The target is a bacterial type-5 uracil-DNA glycosylase: MREKKSEALADHQPWAALQAEIVACRRCPRLVAWREAVAQQKVARFCDQLYWGRPVPGFGDVQARLWVIGLAPAAHGGNRTGRVFTGDPSGDWLFRALRRARFANQPISLHREDGLQLRDCYISAVMRCAPPQNRPTAAEAKTCLGYLRQELELLTQVRVILALDHNHMPWP

The starting design is a 72-residue minibinder: DRDFYIIFVDRYDRDRDRDRDRDRDRDRLVVRVIDYRGDRPTVTEHRFAANPSSMIRVILIAVELMRAAPDR

Computed backbone of the complex, before any changes:
């Protein structure tokens, strides 16, 4: 039993390592400064909350066939809640649609411990840190893209990628 | 070895302040489905009104693509 259990845990190690690397990342000084400043200053409606203020990892089913990719966490959305598409109105219609199509167990996403579970769907963003004005530089995007590539290597069952482009979406 | 589709969702005709929103009712989601399963990528385009209900339409396109399997 111990040997089998250890082997099973090793099979999930690459995801744990990627998540830890993302959350600990400080490679873009401008984005680090911004995400942390926003998390300290806050806005009035969230002034009593503890912000995540760190890079935001992806979440969902690691065996997913559907991968939803956003551009970046919002300053008072994912940067506050620690979950992509969570904490501002721009993500609400995504989760309702995911529930209707049976990719989610509930139609809302409020915070990391609200019971939301994705089935056959994984969600992440190109940028892991909230950028000023929702506009990362090209160099910052290139630097951060490495995490998306690592996710692609681990998401071996993905058949459809849904990329939500920032150019014309209210959400970043 | 991996064959997949990419669906890009772009909001058309915006991102300027200018009177370019002359026809705000023309805000559209332009959905491009790129099929990478063949020798060269092929592109299919759909246009929807830019509103929350269009997201379920986009997700349903993804569901159809996942069901189609490599060789229906």
């Amino acid at each position: 039993m111990r040997e089998k259990k250890s082997e099973a845990l090793a099979d999930h190690q690459p995801w744990a390592a990627l998540q830890a690397e993302i959350v600990a990342c400080r490679r873009c000084p401008r984005l680090v400064a911004w995400r942390e400043a926003v998390a300290q200053q806050k806005v009035a409606r969230f002034c009593d909350q503890l912000y995540w203020g760190r890079p935001v990892p992806g979440f969902g089913d690691v065996q997913a066939r559907l991968w939803v990719i956003g551009l970046a966490p919002a300053a008072h959305g994912g940067n506050r809640t620690g979950r992509v598409f969570t904490g501002d109105p721009s993500g609400d219609w995504l989760f309702r649609a995911l529930r209707r199509a049976r990719f989610a167990n509930q139609p809302i996403s409020l915070h990391r411990e609200d019971g939301l579970q994705l089935r056959d769907c994984y969600i992440s963003a190109v940028m892991r840190c909230a950028p000023p004005q929702n506009r990362p530089t090209a160099a910052e995007a290139k630097t951060c893209l490495g995490y998306l590539r690592q996710e692609l290597e681990l998401l071996t069952q993905v058949r459809v990628i849904l990329a939500l482009d920032h150019n014309h979406m209210p959400w970043p | 070895d991996r064959d997949f589709y990419i669906i890009f969702v772009d909001r058309y005709d915006r991102d300027r302040d200018r009177d370019r929103d002359r026809d705000r009712d023309r805000d559209r989601l332009v959905v491009r489905v790129i099929d990478y399963r063949g020798d060269r990528p092929t592109v299919t385009e759909h246009r929807f009104a830019a509103n929350p209900s269009s997201m379920i339409r986009v997700i349903l396109i993804a569901v159809e693509l996942m069901r189609a399997a490599p060789d229906r």

The site has two parts. The binder's first strand pairs, backbone to backbone, with the target strand around Arg159 to Ala163. Beside it, the binder's helix covers a largely hydrophobic surface that includes the target's Trp93, Leu94, Ala97, Phe103 and Leu162. All structures and binding outcomes here come from computation, not measurement. Each design is compared with its parent, the best design so far, beginning with the starting sequence.

## Design 1: Ile6Phe/Arg11Ala/Ala62Leu

On the binder's strand, Ile6 rests on the target's Ile161 and Arg11 on its His168. In the helix, Ala62 grazes the target's Leu66 and Val160. Predicted binding is much weaker, and the parent stays. No reliable bound structure emerges, so contacts cannot explain the loss, though either enlarged side chain might crowd the interface.

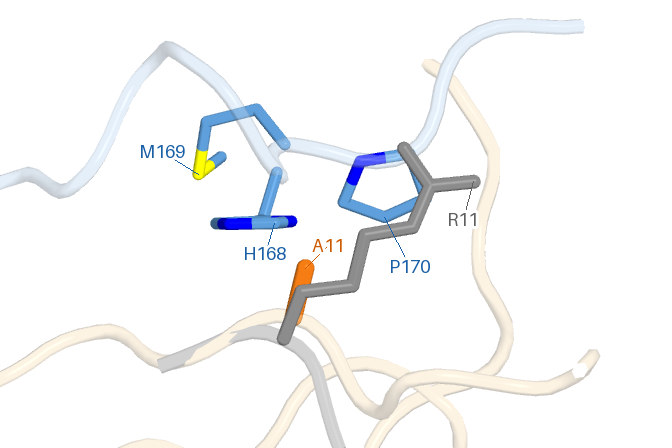
Arg11Ala beside target His168, Met169 and Pro170, with the old side chain gray, the new one orange and target residues blue. The close-ups each come from a single predicted structure, whose polar contacts are dashed; the text goes by what most predictions agree on, which may be fewer bonds.

## Design 2: Arg2Ser/Val58Tyr

Loop residue Arg2 hydrogen-bonds to the target backbone at Leu152 and Leu155, while Val58, in the helix, meets the target's Leu162. The pair greatly weakens predicted binding. Ser2 holds no lasting contact, Tyr58 reaches the target's Leu162 and Leu164, and binder Arg11 leaves target His168. The ring may be too bulky here, although the lost hydrogen bonds could also matter.

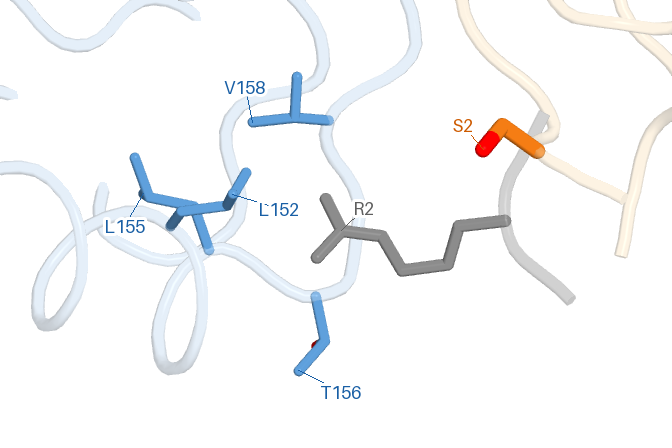
Arg2Ser near target Leu152, Leu155 and Thr156.

## Design 3: Val58His/Met66Lys

Both positions are in the helix: Val58 lies on the target's Leu162, and Met66 among its Arg65, Leu66, Phe103 and Val160. This design is predicted to bind far more weakly. The binder cannot be placed with confidence, so it is only an inference that polar groups suit this greasy surface poorly.

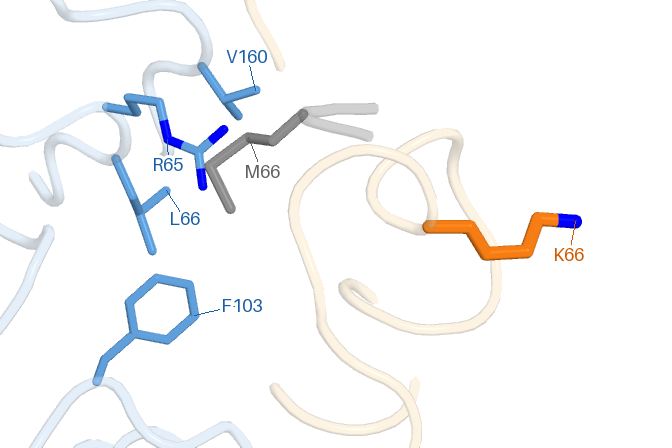
Met66Lys laid onto the parent's pose, with target Arg65, Leu66, Phe103 and Val160.

## Design 4: Phe8Leu/Ile59Glu

Strand residue Phe8 covers the target's Ala163, and helix residue Ile59 touches its Ala97 and Phe103. Predicted binding weakens sharply. The binder shifts, losing side-chain packing on the target's Ile161 and His168. Leu8 meets target His166, and Glu59 hydrogen-bonds to the backbone of target Leu98, which probably cannot repay the cost of burying a charge.

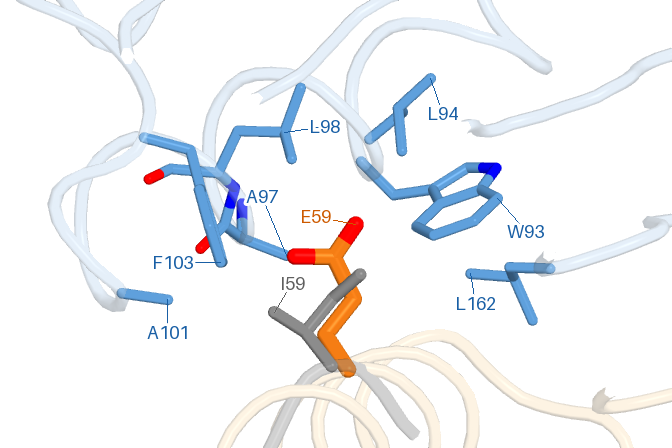
Ile59Glu among target Ala97, Leu98 and Phe103.

## Design 5: Arg14Ser/Leu65Tyr/Met66Tyr

Loop residue Arg14 has no stable partner. In the helix, Leu65 skims the target's Val160, and Met66 contacts its Arg65, Leu66, Phe103 and Val160. The result is weaker predicted binding. Tyr66 gains a hydrogen bond to target Asp120 but loses target Leu66, while contacts at the other replaced positions are unchanged. A rigid ring may fit less well than a flexible chain.

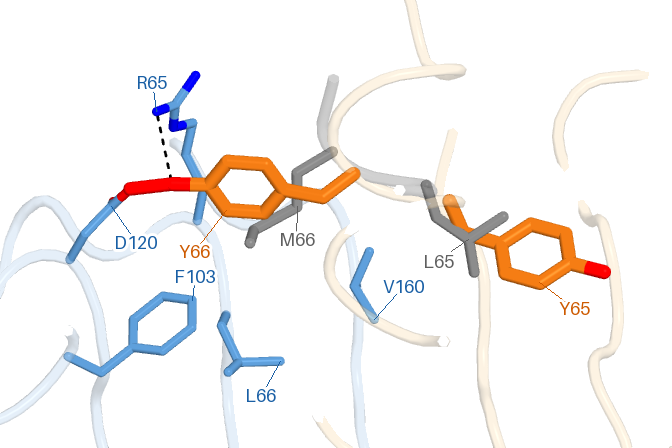
Leu65Tyr/Met66Tyr with target Leu66, Phe103, Asp120 and Val160.

## Design 6: Asp10Thr/Leu65Ser

Asp10, on the strand, sits near the like charge of the target's Asp165, and Leu65 brushes its Val160. Predicted binding is essentially unchanged, so the parent is kept. Thr10 lightly touches target His166 and Asn167, and Ser65 stays marginal. Removing the repulsion seems to offer little, and position 65 appears not to need a hydrophobic side chain.

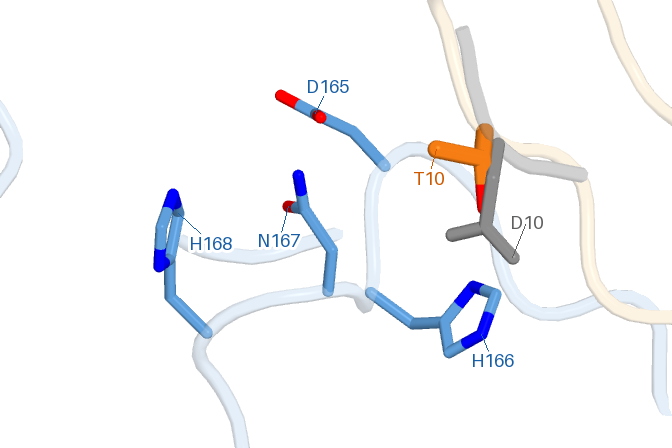
Asp10Thr near target Asp165, His166 and Asn167.

## Design 7: Asp10Arg/Arg11Tyr

These strand neighbours face the target's Asp165 and His168, respectively. Predicted binding is stronger, and this design becomes the parent. Tyr11 spreads across the target's His168, Met169 and Pro170, whereas Arg10 only just reaches Asp165. Binder Arg2 loses its contacts. Broader ring packing and a complementary charge are both plausible causes, and they cannot be separated here.

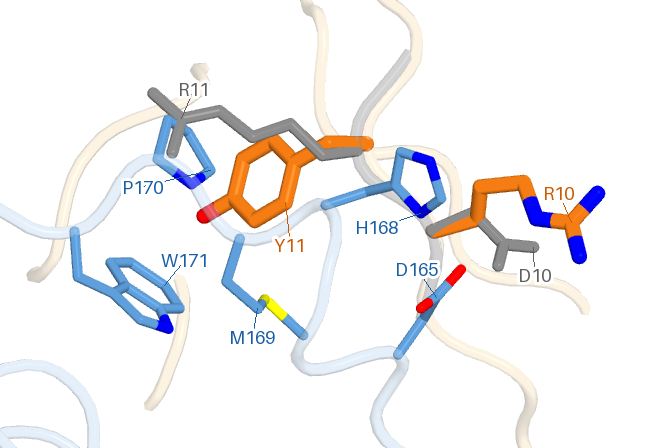
Asp10Arg/Arg11Tyr with target Asp165, His168, Met169 and Pro170.

## Design 8: Phe4Lys/Tyr5Phe

Phe4, just before the strand, lies against the target's Arg159 and Ile161. Tyr5 pairs with their backbone and touches target Val160. Predicted binding hardly moves, and neither replacement is kept. Lys4 retains only Arg159, while Phe5 does everything the tyrosine did, suggesting that the hydroxyl is dispensable.

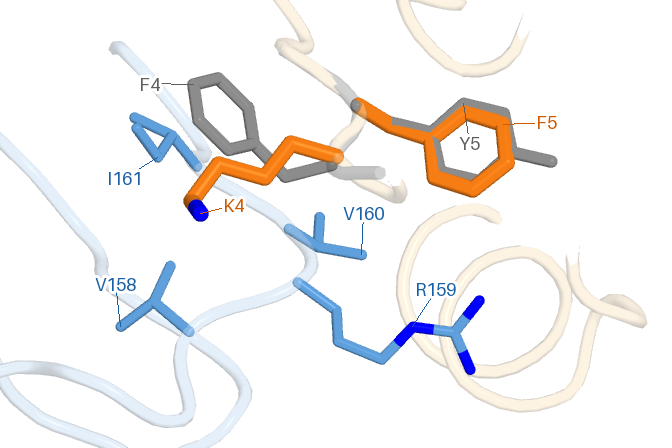
Phe4Lys/Tyr5Phe along target Arg159, Val160 and Ile161.

## Design 9: Phe8His/Ile59Val/Asp71Gln

In the parent, Phe8 sits on target Ala163, Ile59 touches target Phe103, and Asp71, in the tail, forms a salt bridge with target Arg159. Together the replacements strengthen predicted binding, and all three carry forward. His8 hydrogen-bonds to the target's Asp165, and Val59 nestles among its Ala97, Leu98 and Phe103. Gln71 gives up the salt bridge. The new hydrogen bond, a better-seated helix or both presumably outweigh that loss.

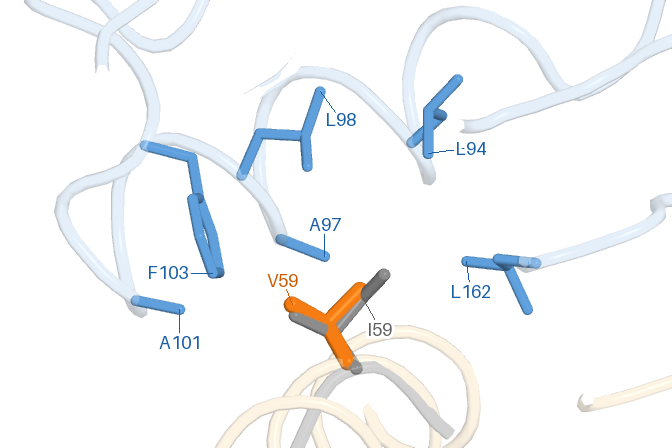
Ile59Val among target Ala97, Leu98 and Phe103.

## Design 10: Phe4Ala/Arg10Ile/Arg16Ser

Phe4 contacts the target's Arg159 and Ile161, Arg10 grazes its Asp165, and loop residue Arg16 has no steady partner. Here predicted binding is weaker. Ala4 loses Ile161, and Ile10 offers Asp165 no opposite charge, although binder His8 and Tyr11 gain contacts with target Trp171 and Trp93, respectively. Lysine at position 4 also lost Ile161, without evident harm, so alanine's shortness or the removal of positive charges is the likelier cause.

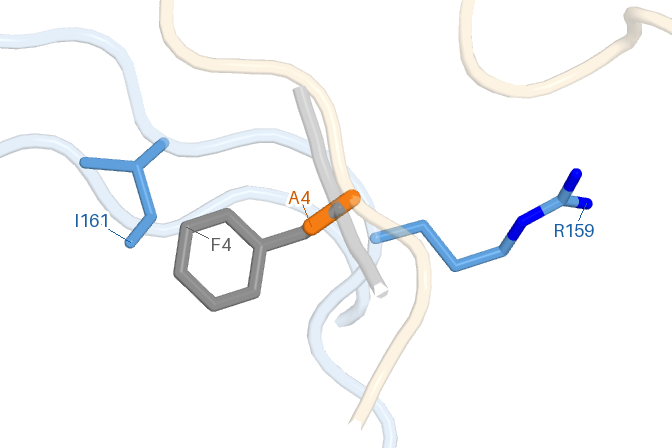
Phe4Ala beside target Arg159 and Ile161.

## Design 11: Ile56Tyr/Val58Trp

In the helix, Ile56 leans on the target's Ala97 and Arg100, and Val58 on its Leu162. Much weaker predicted binding follows. Trp58 extends to target Trp93 and Leu94, but Tyr56 loses Arg100, and binder Pro52, Met55 and Val59 all give up packing. A large ring at 58 may wedge the helix out of place, consistent with Designs 2 and 3.

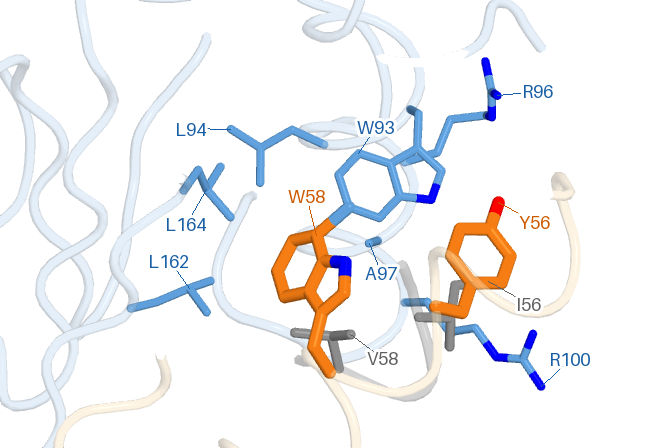
Ile56Tyr/Val58Trp with target Trp93, Leu94, Ala97 and Leu162.

## Design 12: Met66Leu/Arg72Trp

Met66 now touches the target's Arg65, Phe103 and Val160, and its backbone hydrogen-bonds to target Arg159. The terminal Arg72 makes no regular contact. Predicted binding stays level, and the parent stands. Leu66 of the binder preserves the packing without the hydrogen bond, and Trp72 finds no partner. Another aliphatic side chain apparently serves at 66.

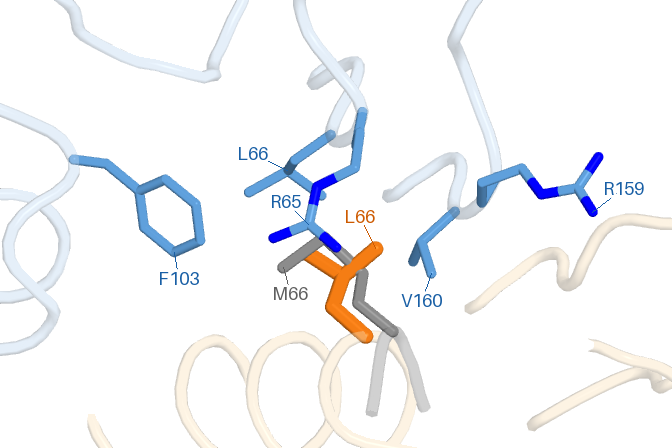
Met66Leu with target Arg65, Phe103, Arg159 and Val160.

## Design 13: Ile6Leu/Val58Ile/Met66Gln

Ile6 only brushes target Ile161, Val58 meets target Leu162, and Met66 lies against the target's Arg65, Phe103 and Val160. There is no appreciable change in predicted binding, and nothing carries forward. Leu6 packs more fully on Ile161, Ile58 keeps Leu162, and Gln66 loses Val160. Small gains and losses may cancel, but a modest aliphatic enlargement at 58 looks tolerable.

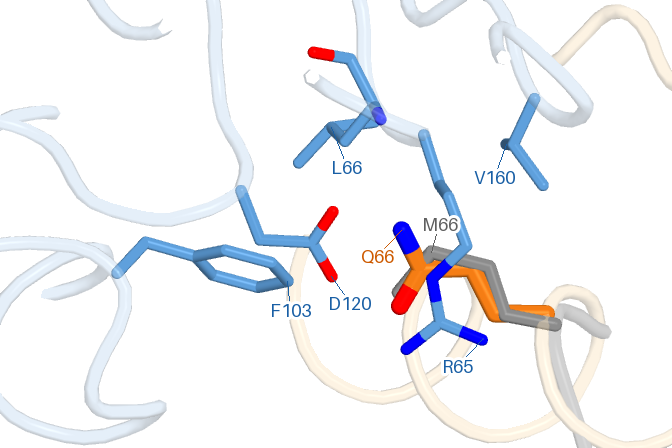
Met66Gln near target Arg65, Phe103 and Val160.

## Design 14: Arg2Glu/Pro52Asp

In this parent Arg2 again bonds to the target backbone at Leu152 and Leu155, and Pro52, early in the helix, rests on target Trp93. The design is predicted to bind about as well as the parent, which stays. Glu2 lets go of the target, while Asp52 keeps Trp93 and adds target Pro172. The Arg2 bonds thus seem expendable, which points to Tyr58 as the problem in Design 2.

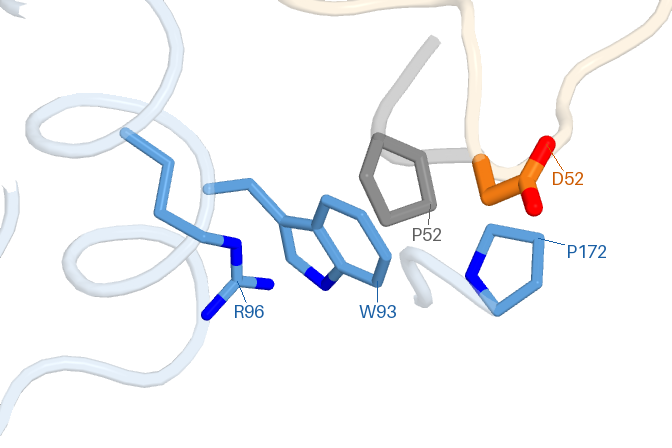
Pro52Asp with target Trp93, Arg96 and Pro172.

## Design 15: Met55Ile/Ile56Phe

Helix residue Met55 covers the target's Trp93, Leu94 and Ala97, and Ile56 its Ala97 and Arg100. Predicted binding is similar, so the parent remains. Ile55 loses Ala97, while Phe56 adds target Trp93 and Arg96, perhaps an even trade. A ring can evidently fit at 56, casting further suspicion on Trp58 in Design 11.

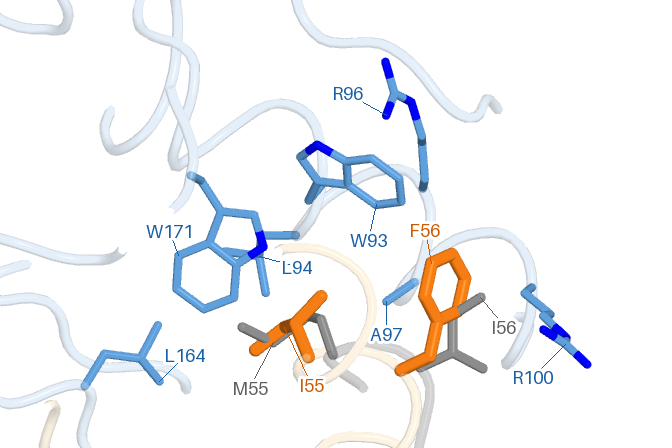
Met55Ile/Ile56Phe against target Trp93, Leu94, Arg96, Ala97 and Arg100.

## Design 16: Val9Phe/Leu65Gln

Strand residue Val9 pairs with the target backbone at Ala163 and Asp165 and touches the intervening Leu164. Leu65 skims target Val160. Predicted binding becomes far weaker. Both new residues keep the old contacts, so these do not explain the drop. Because serine was tolerated at 65, the bulk of Phe9 is the likelier cause.

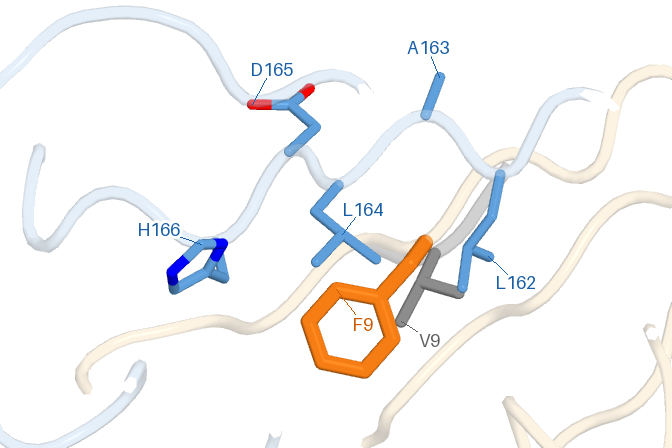
Val9Phe beside target Ala163, Leu164 and Asp165.

## Design 17: Tyr5Asp/Arg10Tyr/Pro52Leu

Tyr5 lays its ring on target Val160, Arg10 grazes target Asp165, and Pro52 meets target Trp93. The combination weakens predicted binding greatly. Asp5 maintains the backbone pairing but loses Val160, Tyr10 packs against Asp165, and Leu52 adds target Arg96. Exchanging a ring for a charge beside a hydrophobic residue is probably costly, though the other replacements may contribute.

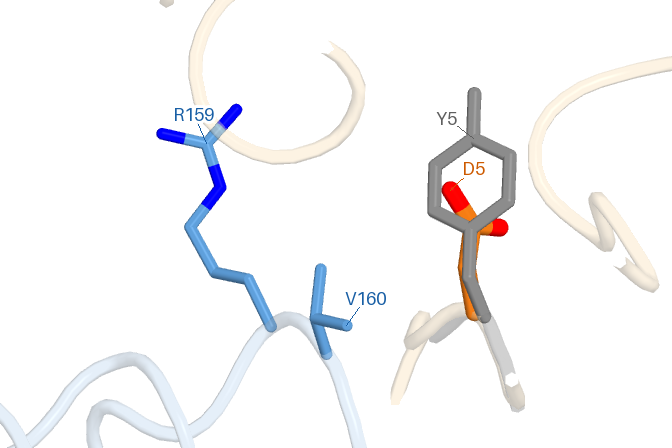
Tyr5Asp beside target Arg159 and Val160.

## Design 18: Asp3Ile/Tyr5Phe

Loop residue Asp3 has no consistent contact, while Tyr5 pairs with the target strand and covers its Val160. Predicted binding is stronger, and both replacements are kept. Ile3 reaches the target's Val158 and Ile161, Phe5 preserves the tyrosine's contacts, and binder Phe4 gains backbone pairing with target Arg159. Since Tyr5Phe was part of a neutral change in Design 8, the added hydrophobic packing of Ile3 is the likelier contributor, although it is never tested alone.

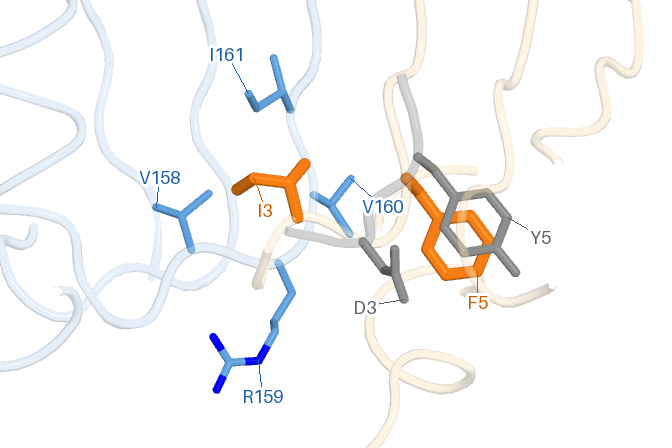
Asp3Ile/Tyr5Phe along target Val158, Arg159, Val160 and Ile161.

## What the predictions favor

Design 18 is the best overall, with far stronger predicted binding than the start and a confidently modelled interface. It carries Asp3Ile/Tyr5Phe/Phe8His/Asp10Arg/Arg11Tyr/Ile59Val/Asp71Gln.

Its sequence is: DRIFFIIHVRYYDRDRDRDRDRDRDRDRLVVRVIDYRGDRPTVTEHRFAANPSSMIRVVLIAVELMRAAPQR

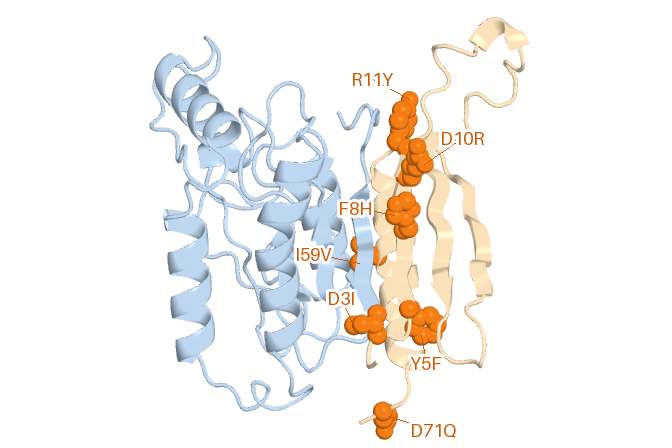
The final complex, with the target pale blue, the binder pale orange and side chains that differ from the start as orange spheres.

The predictions favor a binder that pairs with the target's Arg159 to Asp165 through the backbone of positions 4, 5, 7 and 9. Its side chains match the target's changing chemistry: an aliphatic residue at 3, an aromatic ring at 5, isoleucine at 7 and a compact valine at 9 meet hydrophobic partners. A hydrogen-bonding histidine at 8 and a positive charge at 10 lie by the target's Asp165, and tyrosine at 11 covers its His168 to Pro170 loop. These preferences are inferred from combined replacements, and Ile7 is never varied.

On the helix, the predictions favor hydrophobic side chains at 55, 56 and 63, small branched ones at 58 and 59, and methionine or leucine at 66, where glutamine also appears tolerable. Positions 2, 52, 65 and 72 show some freedom. The changes to avoid are those that accompany the large predicted losses, especially rings at 9 or 58 and charges at 5, 59 or 66. An added contact or hydrogen bond seems to be worth little when the side chain making it is too large or too polar for its place.